Interviewer: The target is an ArsR family transcriptional regulator from a Thermoproteota archaeon.

Its sequence is: MNTLEKLIASTARIKILKILSKQPDMRMKDFLRKFGGKSSEAYRNLARFEKAGVITTEYGWDGNRKTRTVHLMVDRYRTQVLLRVIKILAEAENDEETLPEAKVFRR

The starting minibinder is: SRNDERRAETAGILETLVRHSEDADFYRRVLRALRRGEMTMRDVLILLLFILANEVGAPDDELDAIAAAASPGTRRRMRANSRAIARRRRAAQ

Backbone model:
């Protein structure tokens, strides 16, 4: 498990943010299809993000059927900060930090 | 270099927080520490994750997991953030 997964304590939460970063607004069923895991796990983690104000879910109608939609709140600075922090940590984990330069006296 | 770009972007995040947050002075001190090399970029990012989780009332076990990844100095800043949140909540009662 990489450092980012430890920090958020959930691989599922990282996956949710990756899916919604690519498409910030979608129907719940399209989101669950992309998520691929158990819907209860998805719902639990969406509730956490909704409490944080990063994601919201809404109800509407598609003909005579009730439809849920999922929204990443991209205009809120908290969402922007979270996504930028995660992006930097993910990139740093992939590139492994360079070891400190050995103390070699030259010239 | 890639690390220099990441440090600059991390500083940019802190500048956004200074502009928008009620805790601007706290974020200015963190920004100063980053620029002076007193905090690593990694520890700044871990601190920010902790603060975001703490502000929304994440359970203690999640907060502890985030804090465990941080240096002792960064954990002191996390405790200061927790005390500030507690003070604000008492004042609002």
């Amino acid at each position: 498990m990489n450092t980012l997964e430890k920090l958020i304590a959930s691989t599922a939460r990282i996956k949710i943010l990756k899916i919604l970063s690519k498409q910030p607004d979608m129907r719940m069923k399209d989101f669950l299809r992309k998520f691929g895991g158990k819907s209860s796990e998805a719902y639990r983690n969406l509730a956490r993000f909704e409490k944080a104000g990063v994601i919201t879910t809404e109800y509407g109608w598609d003909g005579n059927r009730k439809t849920r939609t999922v929204h990443l709140m991209v205009d809120r600075y908290r969402t922007q900060v979270l996504l930028r922090v995660i992006k930097i940590l993910a990139e740093a984990e992939n590139d492994e930090e360079t070891l400190p330069e050995a103390k070699v006296f030259r010239r | 270099s890639r690390n220099d770009e990441r440090r600059a972007e991390t500083a940019g995040i802190l500048e956004t927080l200074v502009r928008h947050s009620e805790d601007a002075d706290f974020y200015r001190r963190v920004l100063r520490a980053l620029r002076r090399g007193e905090m690593t970029m990694r520890d700044v990012l871990i601190l920010l994750l902790f603060i975001l989780a703490n502000e929304v009332g994440a359970p203690d076990d999640e907060l502890d997991a985030i804090a465990a990844a941080a240096s002792p100095g960064t954990r002191r800043r996390m405790r200061a953030n927790s005390r500030a949140i507690a003070r604000r909540r008492r004042a609002a009662q």

All structures and effects discussed here are computed predictions, not measurements.

I need a binder at least as good as this baseline. Does D64→E clear that bar?

Designer: Yes, it is predicted to match it. Neither acid at this helix 4 position makes steady contact with the target, so the extra length probably matters little. The baseline stays.

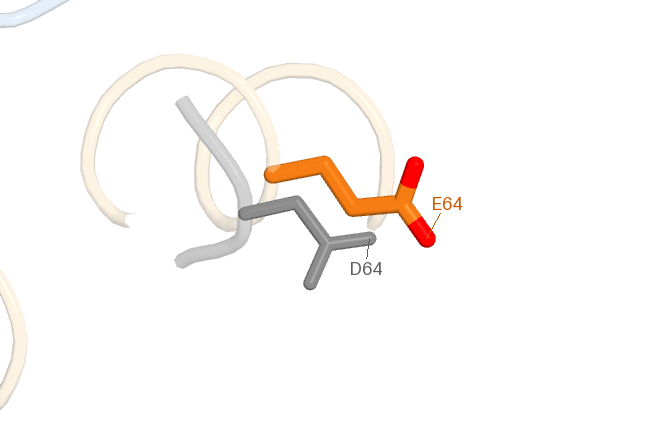
D64→E, with the old side chain gray and the new orange; target residues are blue in close-ups, though none is near enough here. Throughout, dashed lines are the polar contacts of just the one model drawn; only those that persist from model to model count as bonds in the text.

Interviewer: Would I46→L make a stronger or weaker candidate?

Designer: Neither; it is modelled as equivalent. Both hydrophobic isomers rest against target L7 from helix 3, although binder L49 loses its own contact there. I46 stays.

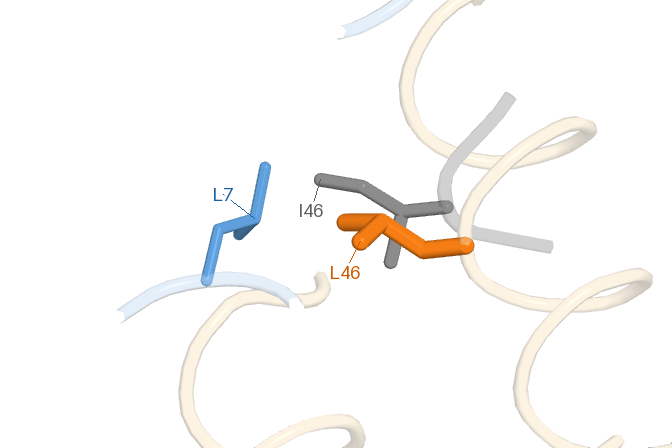
I46→L beside target L7.

Interviewer: Tell me whether R2→K gains or loses affinity.

Designer: Neither; predicted affinity is unchanged. This loop arginine only grazes target D95, whereas lysine forms a salt bridge with it. Binder L49 again loses target L7. With no net benefit, R2 remains.

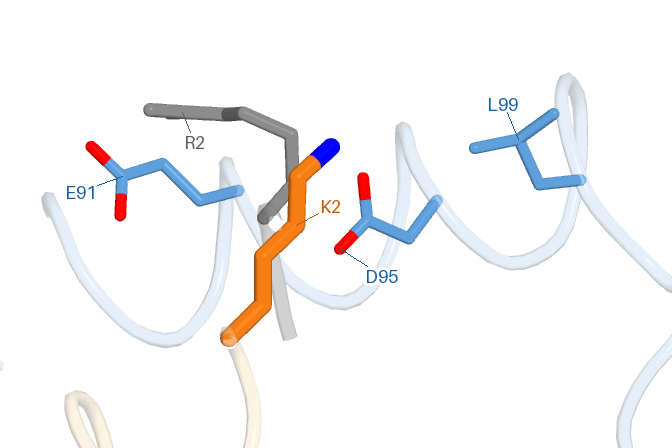
R2→K with target E91, D95 and L99.

Interviewer: How does E55→N change affinity?

Designer: Probably not at all, by the prediction, so E55 stays. Neutral asparagine gives up helix 3's salt bridge to target R78, suggesting that this charge pair contributes little here.

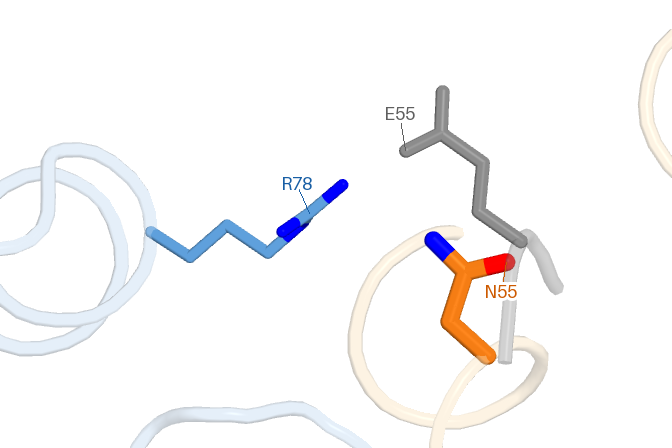
E55→N beside target R78.

Interviewer: Is R42→Q at least as good as the baseline?

Designer: Yes, it is computed to be level. Arginine in helix 3 only brushes target T3, and glutamine has no steady partner, so there seems little to lose in this pose. R42 stays.

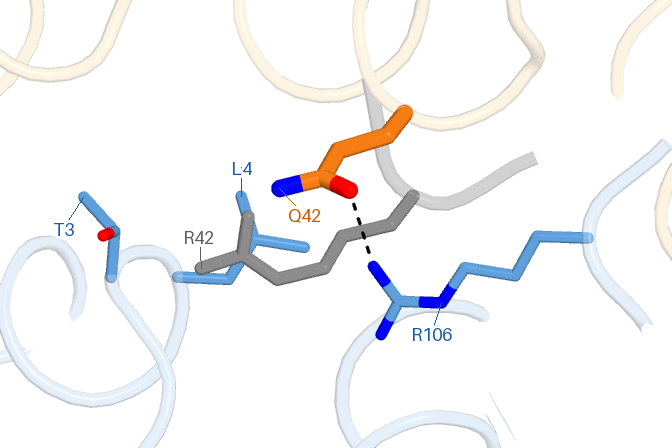
R42→Q with target T3, L4 and R106.

Interviewer: Would R6→Y with R32→E be stronger or weaker?

Designer: Stronger, the prediction suggests, and the pair becomes the baseline. In helix 1, R6 lies against target I88 and E91, forming salt bridges with E91 and D95. Tyrosine gives up the bridges but keeps the packing and reaches target T98, as binder R2 now does too. An aromatic ring may suit this surface better than a flexible charge. Position 32, in helix 2, has no steady target contact either way, but neither change is tested alone, so neither can take the credit.

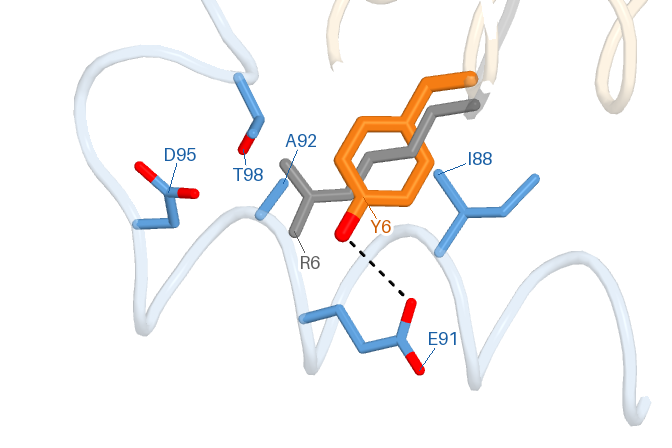
R6→Y with target I88, E91, A92, D95 and T98.

Interviewer: Does E55→A with I66→W gain or lose affinity?

Designer: It loses predicted affinity, and both are dropped. Alanine removes glancing contacts with target A52 and R78. In helix 4, tryptophan trades a faint touch on target L7 for packing against I8, while binder R2 loses target T98. The bulky ring may fit poorly, but the two effects cannot be separated.

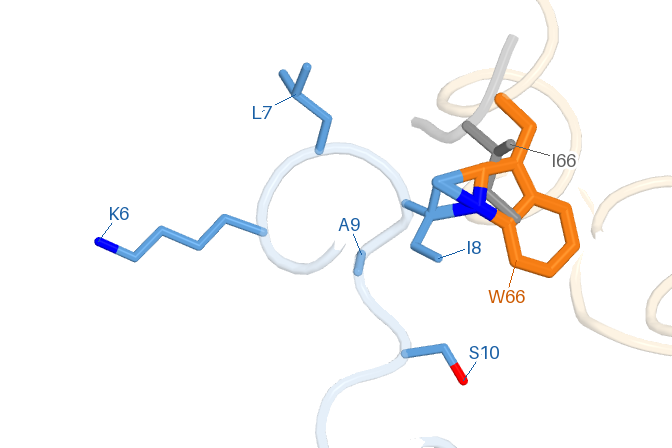
I66→W with target K6, L7, I8, A9 and S10.

Interviewer: How do Y6→N and E62→W together change affinity?

Designer: They are expected to lower it, so the baseline holds. The smaller asparagine keeps target I88 but loses E91 and T98. In helix 4, E62 contacts target A9 and pairs with R13's charge; tryptophan instead leans on target I8 and R13 and hydrogen-bonds to the backbone of L7 and I8. Binder R2 also loses target T98, and binder L49 loses target L89. The new contacts apparently cannot repay these losses.

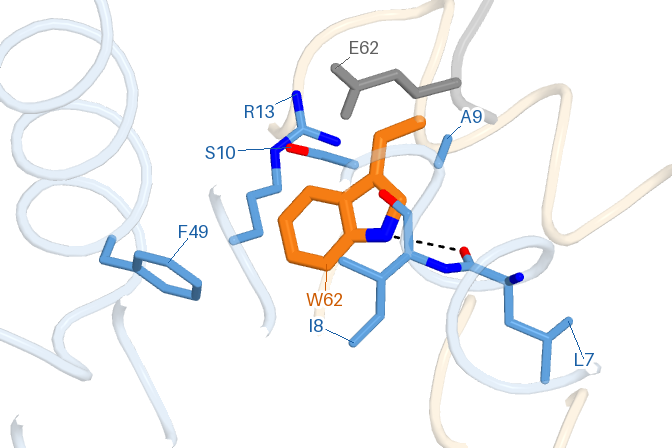
E62→W with target L7, I8, A9, S10, R13 and F49.

Interviewer: Does I46→T reach the baseline's standard?

Designer: Yes, it is a predicted tie, and I46 stays. Isoleucine now only skims target L7, so little seems lost when the smaller, polar threonine lets go. Meanwhile binder R42 gains target V104, and binder R2 loses target T98.

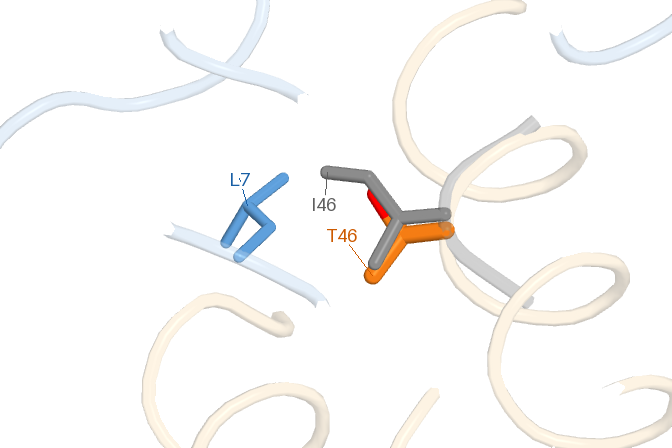
I46→T beside target L7.

Interviewer: Is T40→I a stronger or weaker candidate?

Designer: Neither, as modelled. The loop threonine hardly reaches target A102, and isoleucine finds no steady contact for its hydrophobic surface. Binder R2 and Y6 both lose target T98, hinting that this contact is dispensable. T40 remains.

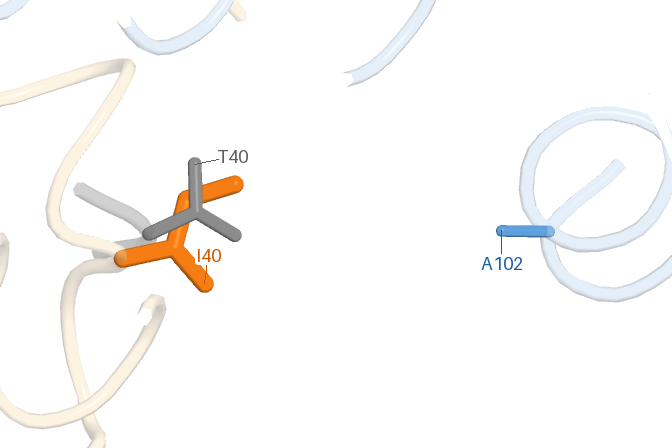
T40→I beside target A102.

Interviewer: Tell me whether I13→L gains or loses affinity.

Designer: It loses affinity in the prediction, so I13 stays. From helix 1, isoleucine nestles against target V81, R84 and V85; leucine misses V81. The pose shifts, binder T16 loses its hydrogen bond to target R84, and binder R2 and Y6 leave target T98. Since these side chains are equal in size, branching is probably what matters.

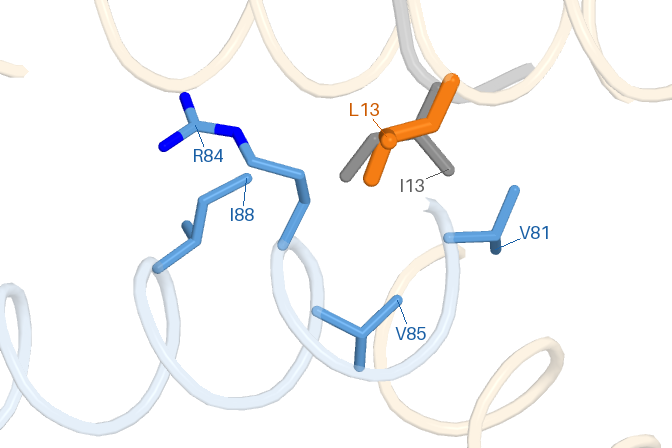
I13→L with target V81, R84, V85 and I88.

Interviewer: What do N3→Y and G12→Y together do to affinity?

Designer: They probably lower it, going by the prediction, and neither is kept. Both sit in helix 1. Position 3 moves from target T98 and P100 to V104, while Y12 presses against target R84, which glycine scarcely reaches. Binder T16 loses its hydrogen bond to that arginine, and binder R2 loses target T98. Either ring may be displacing useful contacts.

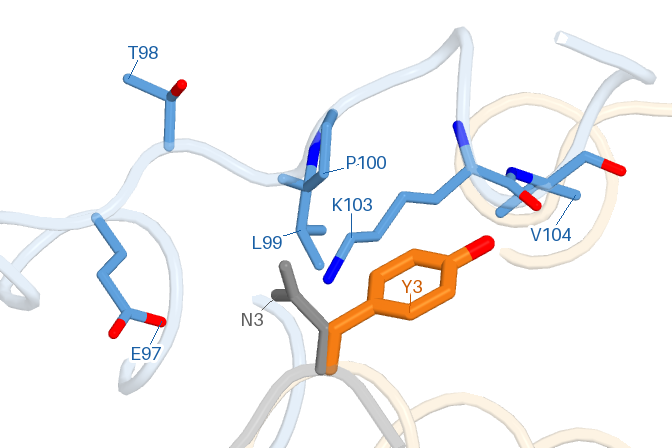
N3→Y with target residues including T98, P100 and V104.

Interviewer: I need at least the baseline's affinity. Does E55→Y deliver?

Designer: Yes, it is predicted to match it. Where glutamate just brushes target A52 and R78, tyrosine settles against both, hydrogen-bonding to R78 and the backbone of A52. The contacts don't explain why this brings no gain. E55 stays.

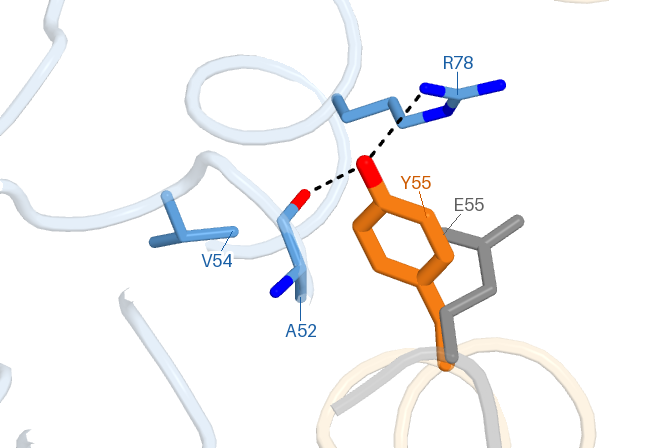
E55→Y with target A52, V54 and R78.

Interviewer: Would I13→F be stronger or weaker?

Designer: Far weaker, as predicted, so I13 stays. The binder can no longer be placed reliably, leaving no new contacts to interpret. The ring may be too large for the patch formed by target V81, R84 and V85. Together with the leucine round, this suggests that hydrophobicity is not enough without the matching shape.

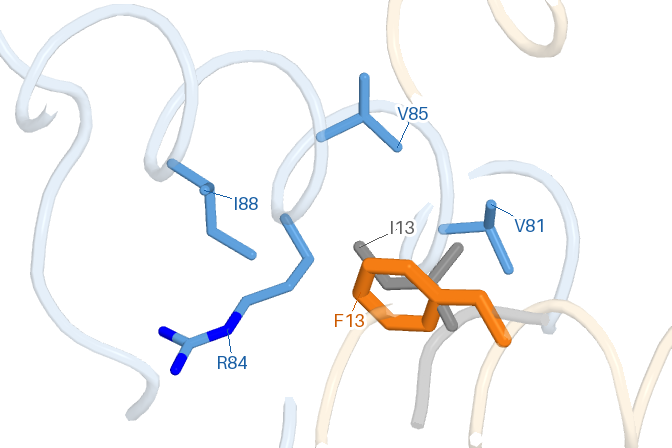
I13→F with target V81, R84, V85 and I88.

Interviewer: Does S82→I gain or lose affinity?

Designer: It makes a large predicted gain and becomes the baseline. Neither residue at this helix 5 position steadily contacts the target, yet the pose shifts. Binder R42 now meets target E101, and binder L48 meets target I88. Binder R2 and Y6 leave target T98, while binder E9 loses its salt bridge with target R84 and approaches the like-charged E91. Isoleucine might alter how the binder's helices sit together, but the contacts alone don't explain the gain.

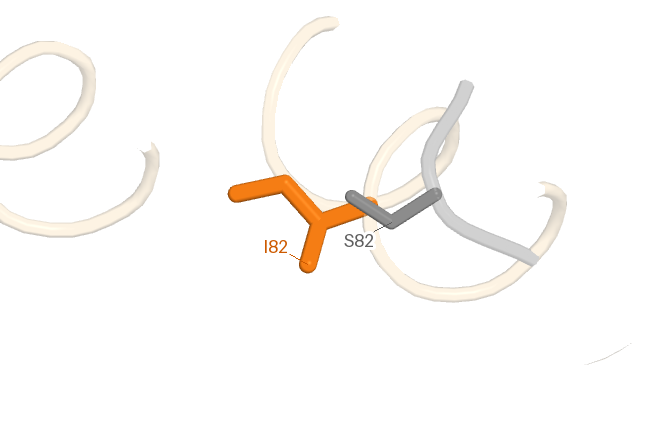
S82→I, with no target residue near enough to draw.

Interviewer: How does L49→V change affinity?

Designer: It is expected to leave it about the same. In helix 3, leucine touches target L7 and F105, and valine touches L7 and L89, so either seems to find hydrophobic company. Binder R2 gains target D95 and binder L45 gains target L99, while binder R42 loses its packing against target E101. L49 stays.

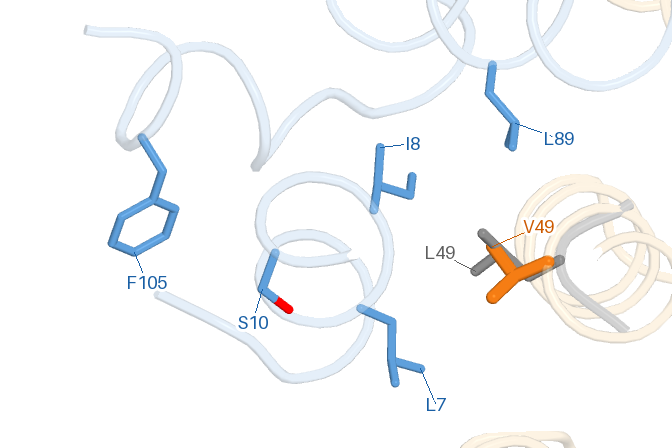
L49→V with target L7, I8, S10, L89 and F105.

Interviewer: Does R42→S clear the bar set by the baseline?

Designer: No, it is predicted to fall far short. Arginine lies along target E101 and forms a salt bridge with it; the short, neutral serine touches target F105 instead. The pose shifts, separating binder T16 from target V81 and binder L48 from target I88. Binder E9 leaves target E91 to pair with R84 again, and binder I13 and L17 regain target V81 and Y77, respectively.

That partly resembles the starting arrangement. Since glutamine is tolerated in the earlier round, arginine may matter specifically for holding the newer pose, although the two replacements also differ in size.

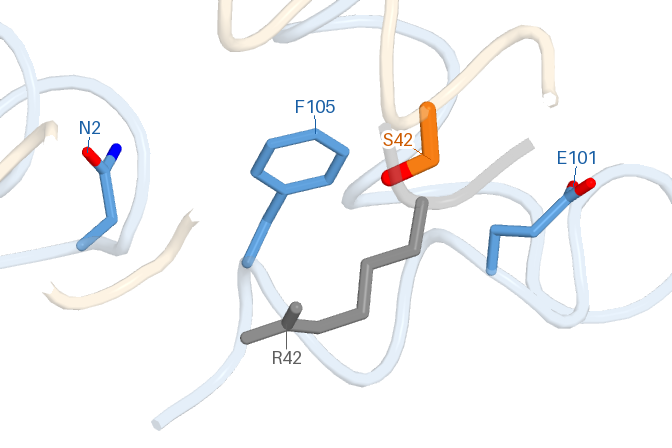
R42→S with target N2, E101 and F105.

Interviewer: Which design is best overall?

Designer: The one carrying R6→Y, R32→E and S82→I. It is predicted to bind far better than the start, with a confidently modelled interface.

Its sequence is: SRNDEYRAETAGILETLVRHSEDADFYRRVLEALRRGEMTMRDVLILLLFILANEVGAPDDELDAIAAAASPGTRRRMRANIRAIARRRRAAQ

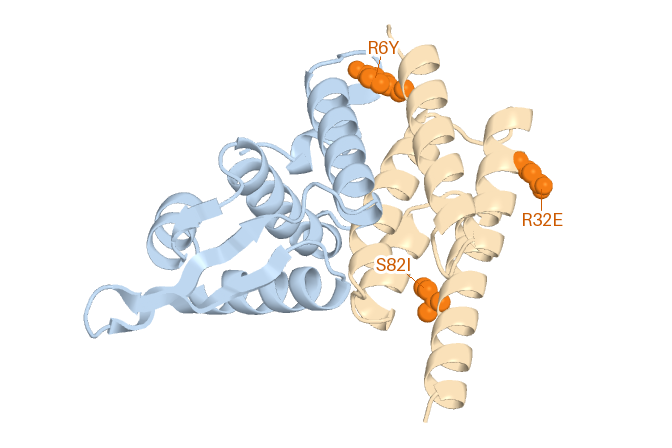
The final complex, with the target pale blue, the binder pale orange and the side chains changed from the start as orange spheres.

Interviewer: What does this target want from a binder?

Designer: The predictions favor a hydrophobic face on helices 1 and 3, bordered by charge pairs. On helix 1, they favor isoleucine at 13 against target R84 and V85, and probably an aromatic residue at 6 against target I88, E91 and A92. Binder T16 and L17 cover target V81, and binder H20 meets target Y77.

On helix 3, L48 covers target V85, I88 and L89, while position 49 accepts leucine or valine near target L7. Binder L52 and V56 extend the face around target R13, though neither is varied here.

For charges, the favored pose pairs binder R42 with target E101 and binder E62 with target R13. Binder E55 also pairs with target R78, but tolerates replacement in earlier baselines. Away from the interface, isoleucine at binder position 82 is strongly favored over serine.

The predictions argue against leucine or phenylalanine at binder position 13, and serine at 42 in the final pose. Large aromatics at 3, 12, 62 and 66 deserve caution, though each appears only in a paired change. Overall, they favor preserving the close fit and the pose over simply adding contacts.